The target is a universal stress protein from Falsigemmobacter intermedius. Its site combines a largely hydrophobic helix face with a strand near the C-terminus. A 91-residue minibinder lays its first helix against that face and pairs its first strand with the target's.

Target sequence: MPQSDAGSVSEIAVSLVSDDPEKLQSRLLDQATVIAASLRLPLRLLNIWHLPEKHILRSTRVKARDEEIRARLHHQREVARAGVDRLRKDRPQLKAVIDLEGSPHRALAGYLADRTGVLTLISPPPQRIPGSARWLPDLHAGCRSPLLILP

Starting binder: MKGLIEVLKEFLKVLKEKAKKGIVGVILKYSAEDDDDDDSYNVKVKALVVKDDGGKEKVKEYEKSSKASSSSAEKELTKIFKEILKDLKKL

In silico complex, binder last:
Amino acid sequence: MPQSDAGSVSEIAVSLVSDDPEKLQSRLLDQATVIAASLRLPLRLLNIWHLPEKHILRSTRVKARDEEIRARLHHQREVARAGVDRLRKDRPQLKAVIDLEGSPHRALAGYLADRTGVLTLISPPPQRIPGSARWLPDLHAGCRSPLLILP
Amino acid sequence: MKGLIEVLKEFLKVLKEKAKKGIVGVILKYSAEDDDDDDSYNVKVKALVVKDDGGKEKVKEYEKSSKASSSSAEKELTKIFKEILKDLKKL
Repeated sequence: MPQSDAGSVSEIAVSLVSDDPEKLQSRLLDQATVIAASLRLPLRLLNIWHLPEKHILRSTRVKARDEEIRARLHHQREVARAGVDRLRKDRPQLKAVIDLEGSPHRALAGYLADRTGVLTLISPPPQRIPGSARWLPDLHAGCRSPLLILP
Repeated sequence: MKGLIEVLKEFLKVLKEKAKKGIVGVILKYSAEDDDDDDSYNVKVKALVVKDDGGKEKVKEYEKSSKASSSSAEKELTKIFKEILKDLKKL
């Protein structure tokens, strides 16, 4: 049965971007782990990874090249998952991992659009990503769960 | 980290209380930026709050900043967060 207290936070999520340096991801994950443990809430890992730049691949009209492109995309997804698996190795409390595809702000906003009861921990967006200046307003417009941006 | 945890516990309590009054979203951001000299940081906490008021969403923004040393930055951020929580309780 759903909880009748809609404003109650029942879960901590941490959003990791697979293209970020592993040390940054590890530090954010460690902070999230301490926070979730201290608050006695379950921790969920959101593994955000990008698709390769598809504009280079969009001129492909041959079916054999399409299959090679799909294989490369599958490989890159597996690499991103392997990175998360390395981060989880020494952290048995991480039981749930959700893979999200896309730009960080859009993927996270889509995941959280209709969710309540989740406090999501994220790092500041890197300045190199296009649209990073609009990161926070775009995320706010689509988010109904609380977000905490850690330095 | 100990001060942050205590303030987060209070934040979760405030969220639970205010959800019954139409708060549907909160974004909190910490930042700490070096000044150009070596002896100070500009620490900031910003809160964006979304409230559903009779089917119409209203957005309120709260921001506090302060100067801190490298050794006092975390303590000062915690203090500012507590001040923002007091403001949120007034909603």

All structures and outcomes here are model predictions, not experimental results. Each trial edits the baseline, meaning the best binder so far.

## Trial 1: M1V

M1, at the binder's N-terminus, rests on target Q31. With M1V, the binder's predicted hold loosens. The variant cannot be placed reliably, so it is only a guess that valine lacks methionine's reach. The edit is dropped.

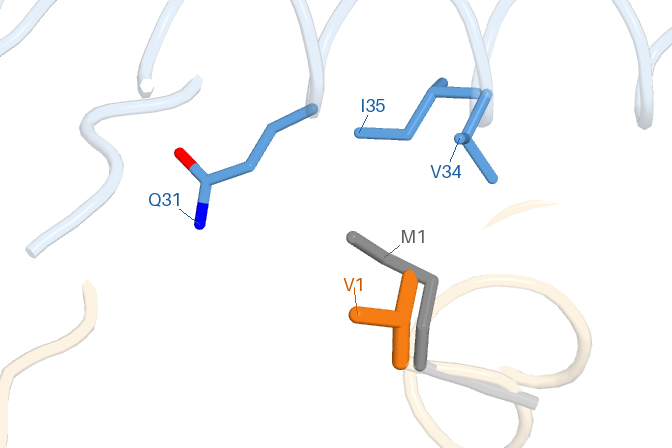
M1V near target Q31, V34 and I35, with the old side chain gray, the new one orange and target residues blue. Dashes in these pictures mark polar contacts in a single prediction; the text goes by what most predictions agree on, which may be fewer bonds.

## Trial 2: L8Y

L8, in the binder's first helix, sits against target I35 and L148. Against the baseline, L8Y is predicted to lose on binding. No dependable pose emerges; tyrosine may be too bulky for this aliphatic patch. Leucine stays.

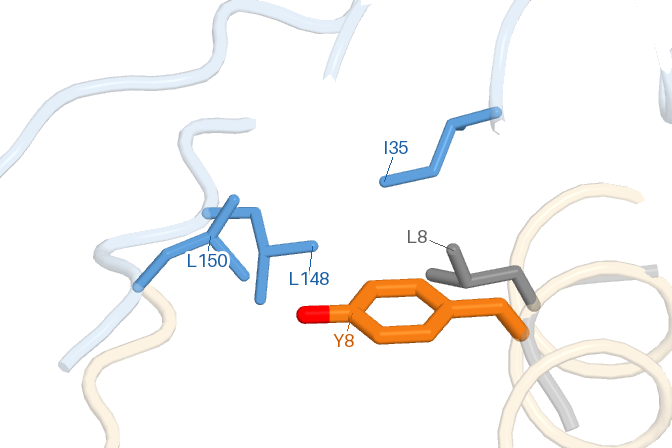
L8Y overlaid on the earlier pose, with target I35, L148 and L150.

## Trial 3: L4D

L4, early in the same helix, only grazes target L150. If we introduce L4D, we see looser predicted binding. The new contacts are uncertain, but a charge is plausibly costly beside a hydrophobic surface. The edit is discarded.

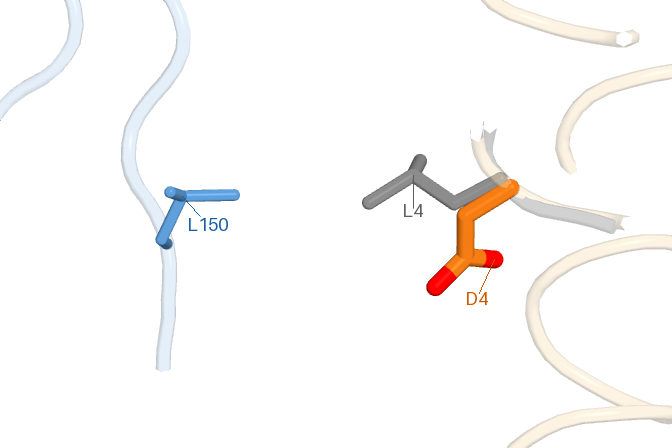
L4D overlaid on the earlier pose, with target L150.

## Trial 4: L8F+E57Q

Binder L8 contacts target I35 and L148, while E57, in the third strand, forms a salt bridge with target R144. The modelled complex bearing L8F+E57Q is looser than the baseline's, and its arrangement is unclear. Aromatic crowding, loss of the charge pair or both could be responsible. Neither edit is kept.

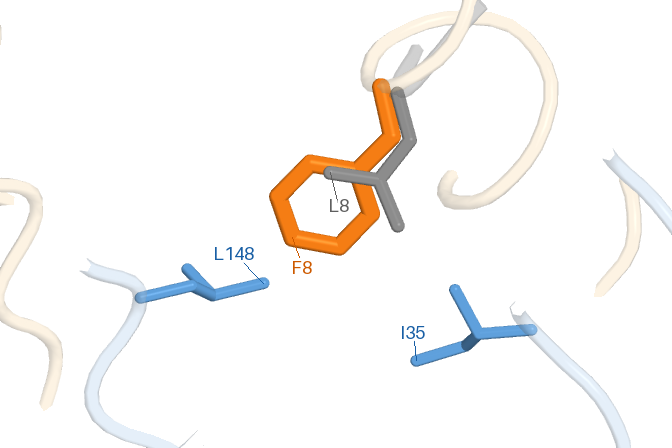
L8F overlaid on the earlier pose, with target I35 and L148.

## Trial 5: L15I

L15, further along the binder's helix, leans on target P146. By the model's reckoning, the L15I variant is a weaker binder than the baseline. It has no trustworthy pose, but since the two side chains are isomers, shape probably matters here as well as hydrophobicity. Leucine stays.

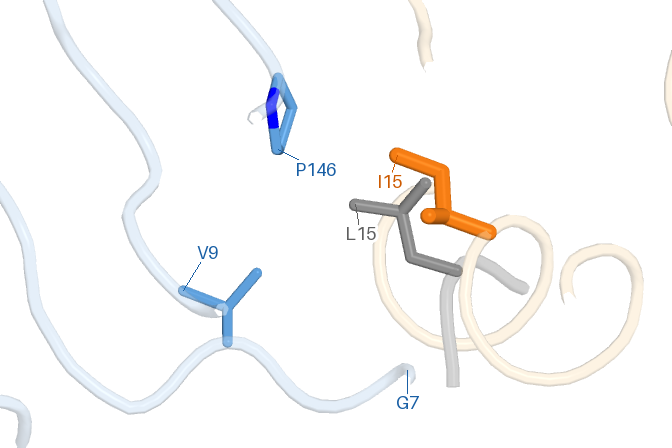
L15I with target G7, V9 and P146.

## Trial 6: L12Y+K20R+L28A+L48Y

Binder L12, in the helix, touches target V9 and L39. L28, in the first strand, makes backbone hydrogen bonds to target L147 and I149 and lies against L148. Binder K20 (helix) and L48 (second strand) have no lasting contacts.

With all four edits, the predicted hold loosens, and the binder's placement is unresolved. Crowding at position 12 or lost packing at 28 could contribute, but the effects cannot be separated. The set is dropped.

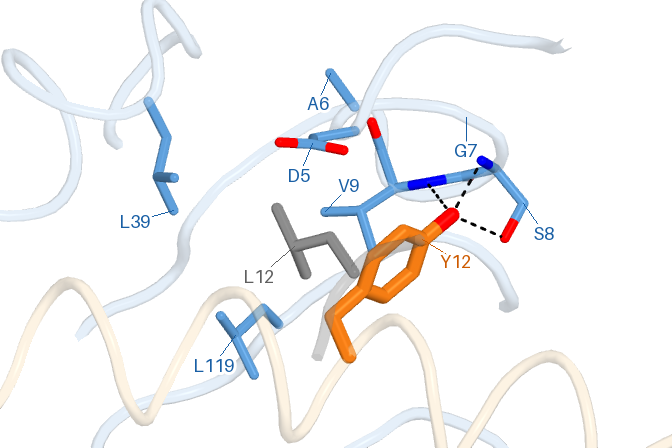
L12Y with nearby target residues, including V9, L39 and L119.

## Trial 7: I5E+L15V+V26I+E57K

Binder I5, in the helix, meets target I35 and S38, and L15 meets target P146. V26, in the first strand, pairs with the backbone of target L147, and E57 with the charge of target R144.

Against the baseline, this combination is expected to lose on binding. No reliable pose shows why, though a charge beside target I35 and a lysine facing R144 are both plausible liabilities. The baseline stands.

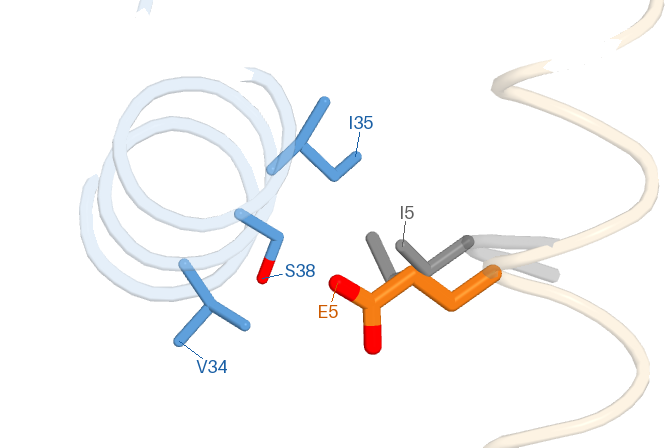
I5E overlaid on the earlier pose, with target V34, I35 and S38.

## Trial 8: I23L+G25S

I23, in a binder loop, has no persistent contact, and G25, in the first strand, brushes target R144. Introducing I23L+G25S gives tighter predicted binding. S25 now rests against R144, while L23 still finds no regular partner. Serine may add contact and steady the strand, although neither edit is tested alone. Both enter the baseline.

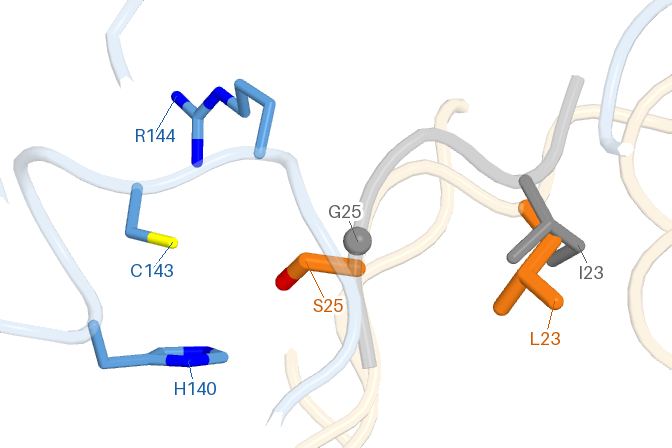
G25S and I23L with target H140, C143 and R144.

## Trial 9: L4F+A19S

In the baseline's helix, L4 lightly touches target I35 and L150, and A19 skims target A6 and G7. The complex bearing L4F+A19S is predicted to be tighter than the baseline's.

F4 settles against target I35, while S19 has no stable contact. Binder K29 gains target L136, and binder L8 loses target L148. The larger ring may fill the hydrophobic patch better, but the gain belongs to the pair, and both are carried forward.

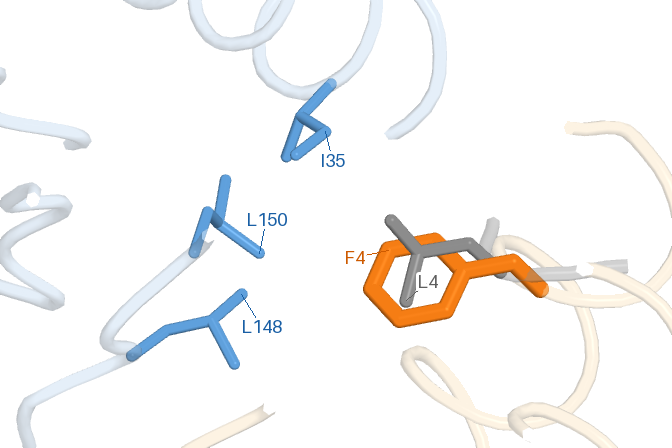
L4F with target I35, L148 and L150.

## Trial 10: V50T

V50, in the binder's second strand, makes glancing contact with target H140 and R144. By the model's reckoning, V50T makes a stronger binder than the baseline. T50 hydrogen-bonds to H140, and binder I27 picks up target L139. Threonine probably helps by keeping valine's strand-friendly branching while offering the histidine a hydroxyl. The edit is kept.

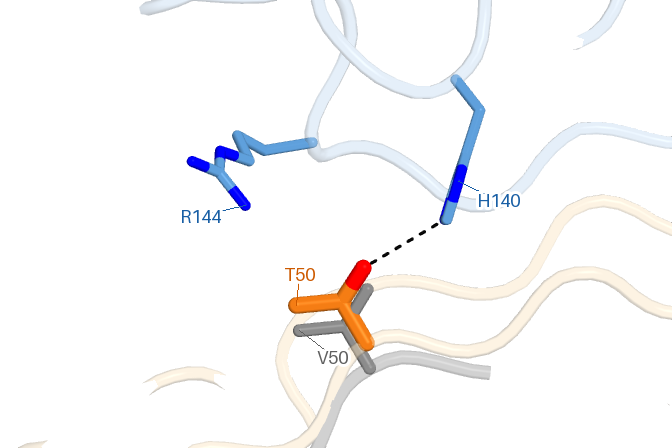
V50T with target H140 and R144.

## Trial 11: L28P+L48M

Binder L28 pairs with target L147 and I149 and contacts L148; binder L48 now lies against target L136 and H140. With L28P+L48M, the computed hold loosens.

The binder shifts, leaving P28 just grazing target P151 and M48 on H140 alone. Its helix loses contacts with target I35, L39 and P146. Proline has no backbone NH to donate, so broken strand pairing is the likely cause, though M48 may contribute. Both edits are dropped.

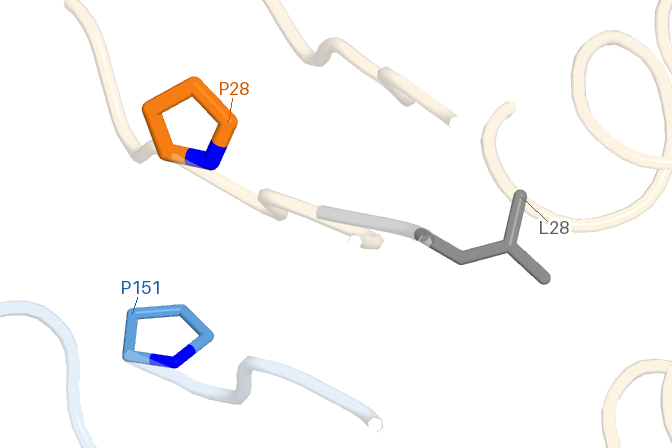
L28P with target P151, the old binder overlaid on the new pose.

## Trial 12: L15S

Binder L15 still rests on target P146. Against the baseline, L15S is predicted to lose heavily on binding. S15 keeps no steady contact, and binder L12, S25 and I27 lose target L39, R144 and L139, respectively. New contacts from F4 to target L148 and I27 to target L136 do not compensate. Serine seems too small and polar to cover the proline ring, and leucine stays.

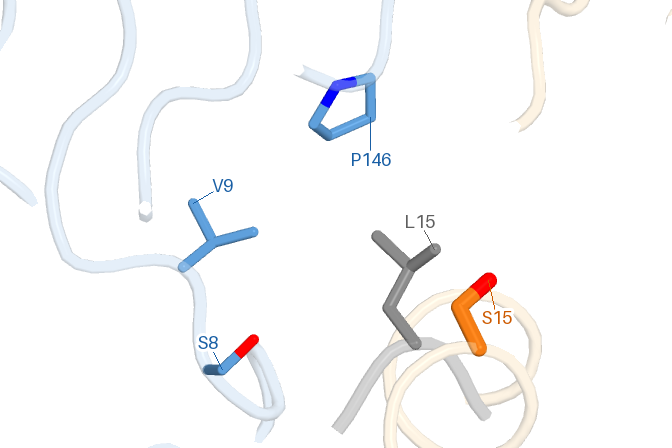
L15S with target S8, V9 and P146.

## Trial 13: V26I

Binder V26 hydrogen-bonds through its backbone to target L147. The modelled complex bearing V26I is about as tight as the baseline's. I26 keeps that bond and reaches target P146; binder I27 gains target L136, while L28 loses target L148. These changes may cancel out. The baseline retains valine.

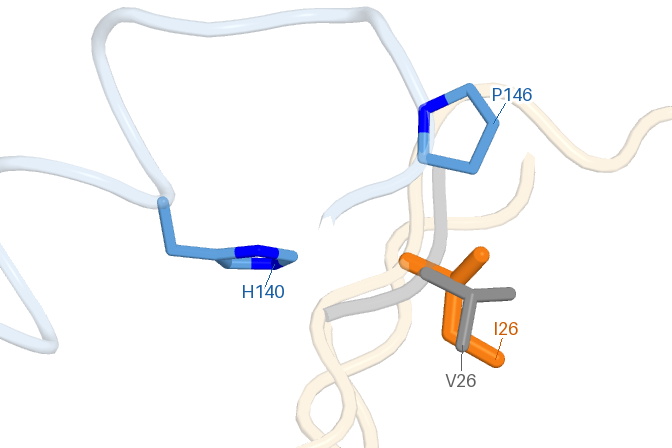
V26I with target H140 and P146.

## Trial 14: L28E

Binder L28 sits mid-strand, bonded to target L147 and I149 with its side chain on L148. If we introduce L28E, predicted binding is far looser.

E28 has no lasting contact and the binder moves, losing contacts with target I35, L39 and R144, although its K21 gains a hydrogen bond to the backbone of target A141. The cost of burying a charge probably disrupts the pairing. The edit is discarded.

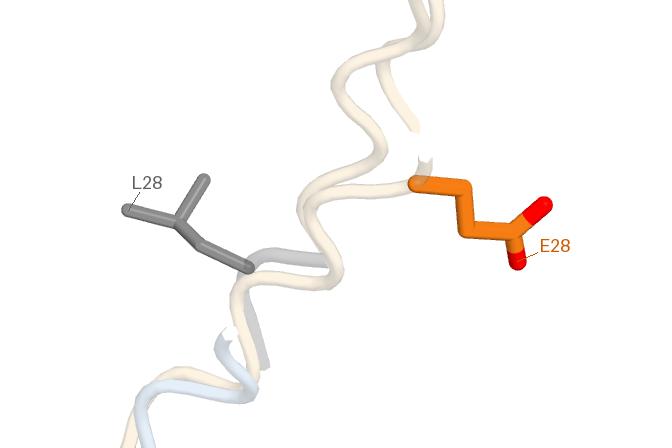
L28E, the old binder overlaid on the new pose, with no target residue close enough to draw.

## Trial 15: L28F+K29L+L48K+E57S

Beside binder L28, which pairs with the target strand, K29 lies against target W135 and I149. Binder L48 covers target L136 and H140, and E57 bridges to target R144. By the model's reckoning, this variant is a much weaker binder than the baseline.

In a shifted pose, F28 touches target I149 but loses the backbone bonds. L29 and K48 only brush target I149 and H140, respectively, and S57 has no steady partner. Binder F4, L15 and S25 also lose contacts. Poor fit at 28 and the missing salt bridge are plausible causes among several. None of the edits is kept.

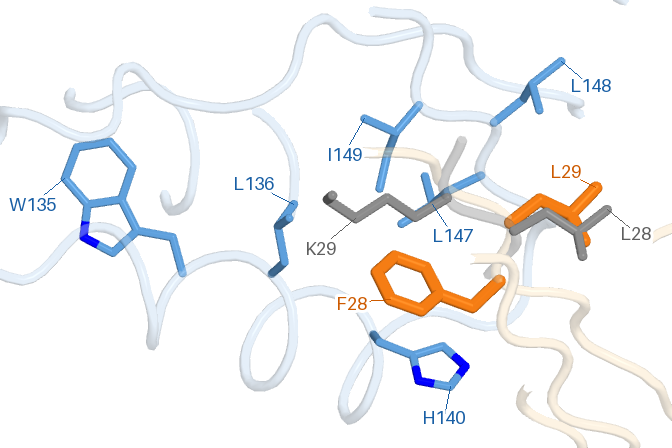
L28F and K29L with target W135, L136, H140 and L147 to I149.

## Trial 16: K16E+V26I+Y30E+K44R

Binder K16, in the helix, touches target S8. In the first strand, V26 pairs with target L147, while Y30 pairs with target I149 and contacts L148 and P151. K44, in the second strand, has no regular contact. With all four edits, the predicted hold tightens.

E16 hydrogen-bonds to target S8 and rests on G7, and I26 adds target P146. E30 keeps the backbone bond and target P151 but not L148, while R44 remains unengaged. Binder L8 and I27 gain target I35 and L136, respectively. The new hydrogen bond may help, and the earlier tie suggests V26I is not enough alone, but no single edit can be credited. All four are kept.

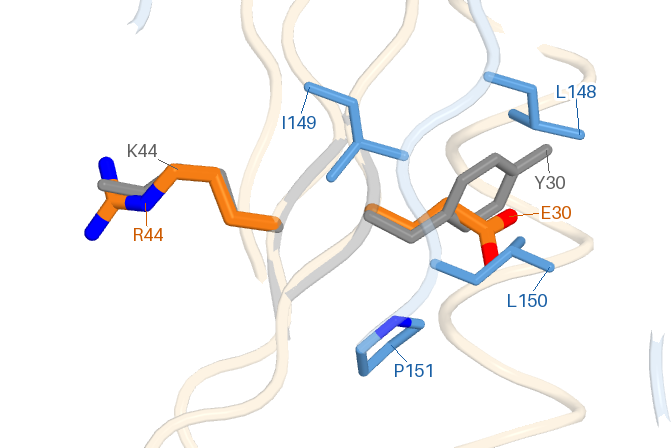
Y30E and K44R with target L148, I149, L150 and P151.

## What the predictions favor

The best design carries L4F+K16E+A19S+I23L+G25S+V26I+Y30E+K44R+V50T. Its interface is confidently modelled, and its predicted binding is far better than the starting binder's.

Final binder: MKGFIEVLKEFLKVLEEKSKKGLVSIILKESAEDDDDDDSYNVRVKALVTKDDGGKEKVKEYEKSSKASSSSAEKELTKIFKEILKDLKKL

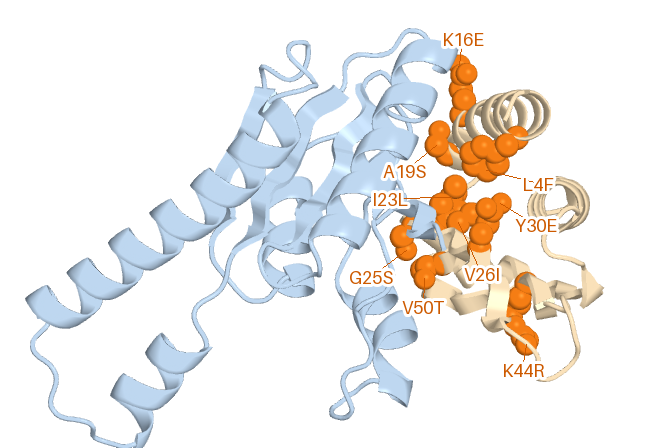
The final complex, target pale blue and binder pale orange, with side chains that differ from the start as orange spheres.

The predictions favor a binder strand whose backbone, at positions 26, 28 and 30, pairs with target L147 and I149. Hydrophobic I27 spreads over target L136, L139 and H140, and leucine suits position 28, against target L148. The binder's helix needs a hydrophobic face: F4, I5, L8 and L12 over the patch around target I35 and L39, and L15 on target P146.

Polar partners are favored around this core: binder T50 for target H140, S25 and E57 for target R144, and E16 and S19 for target S8 and G7. Of the adopted edits, only V50T shows a predicted gain in isolation.

The predictions argue against acidic residues at binder positions 4 and 28, tyrosine at 8, valine at 1, and isoleucine or serine at 15. Less directly, the combined edits also warn against phenylalanine at 8, other replacements for L28, and giving up the E57 salt bridge.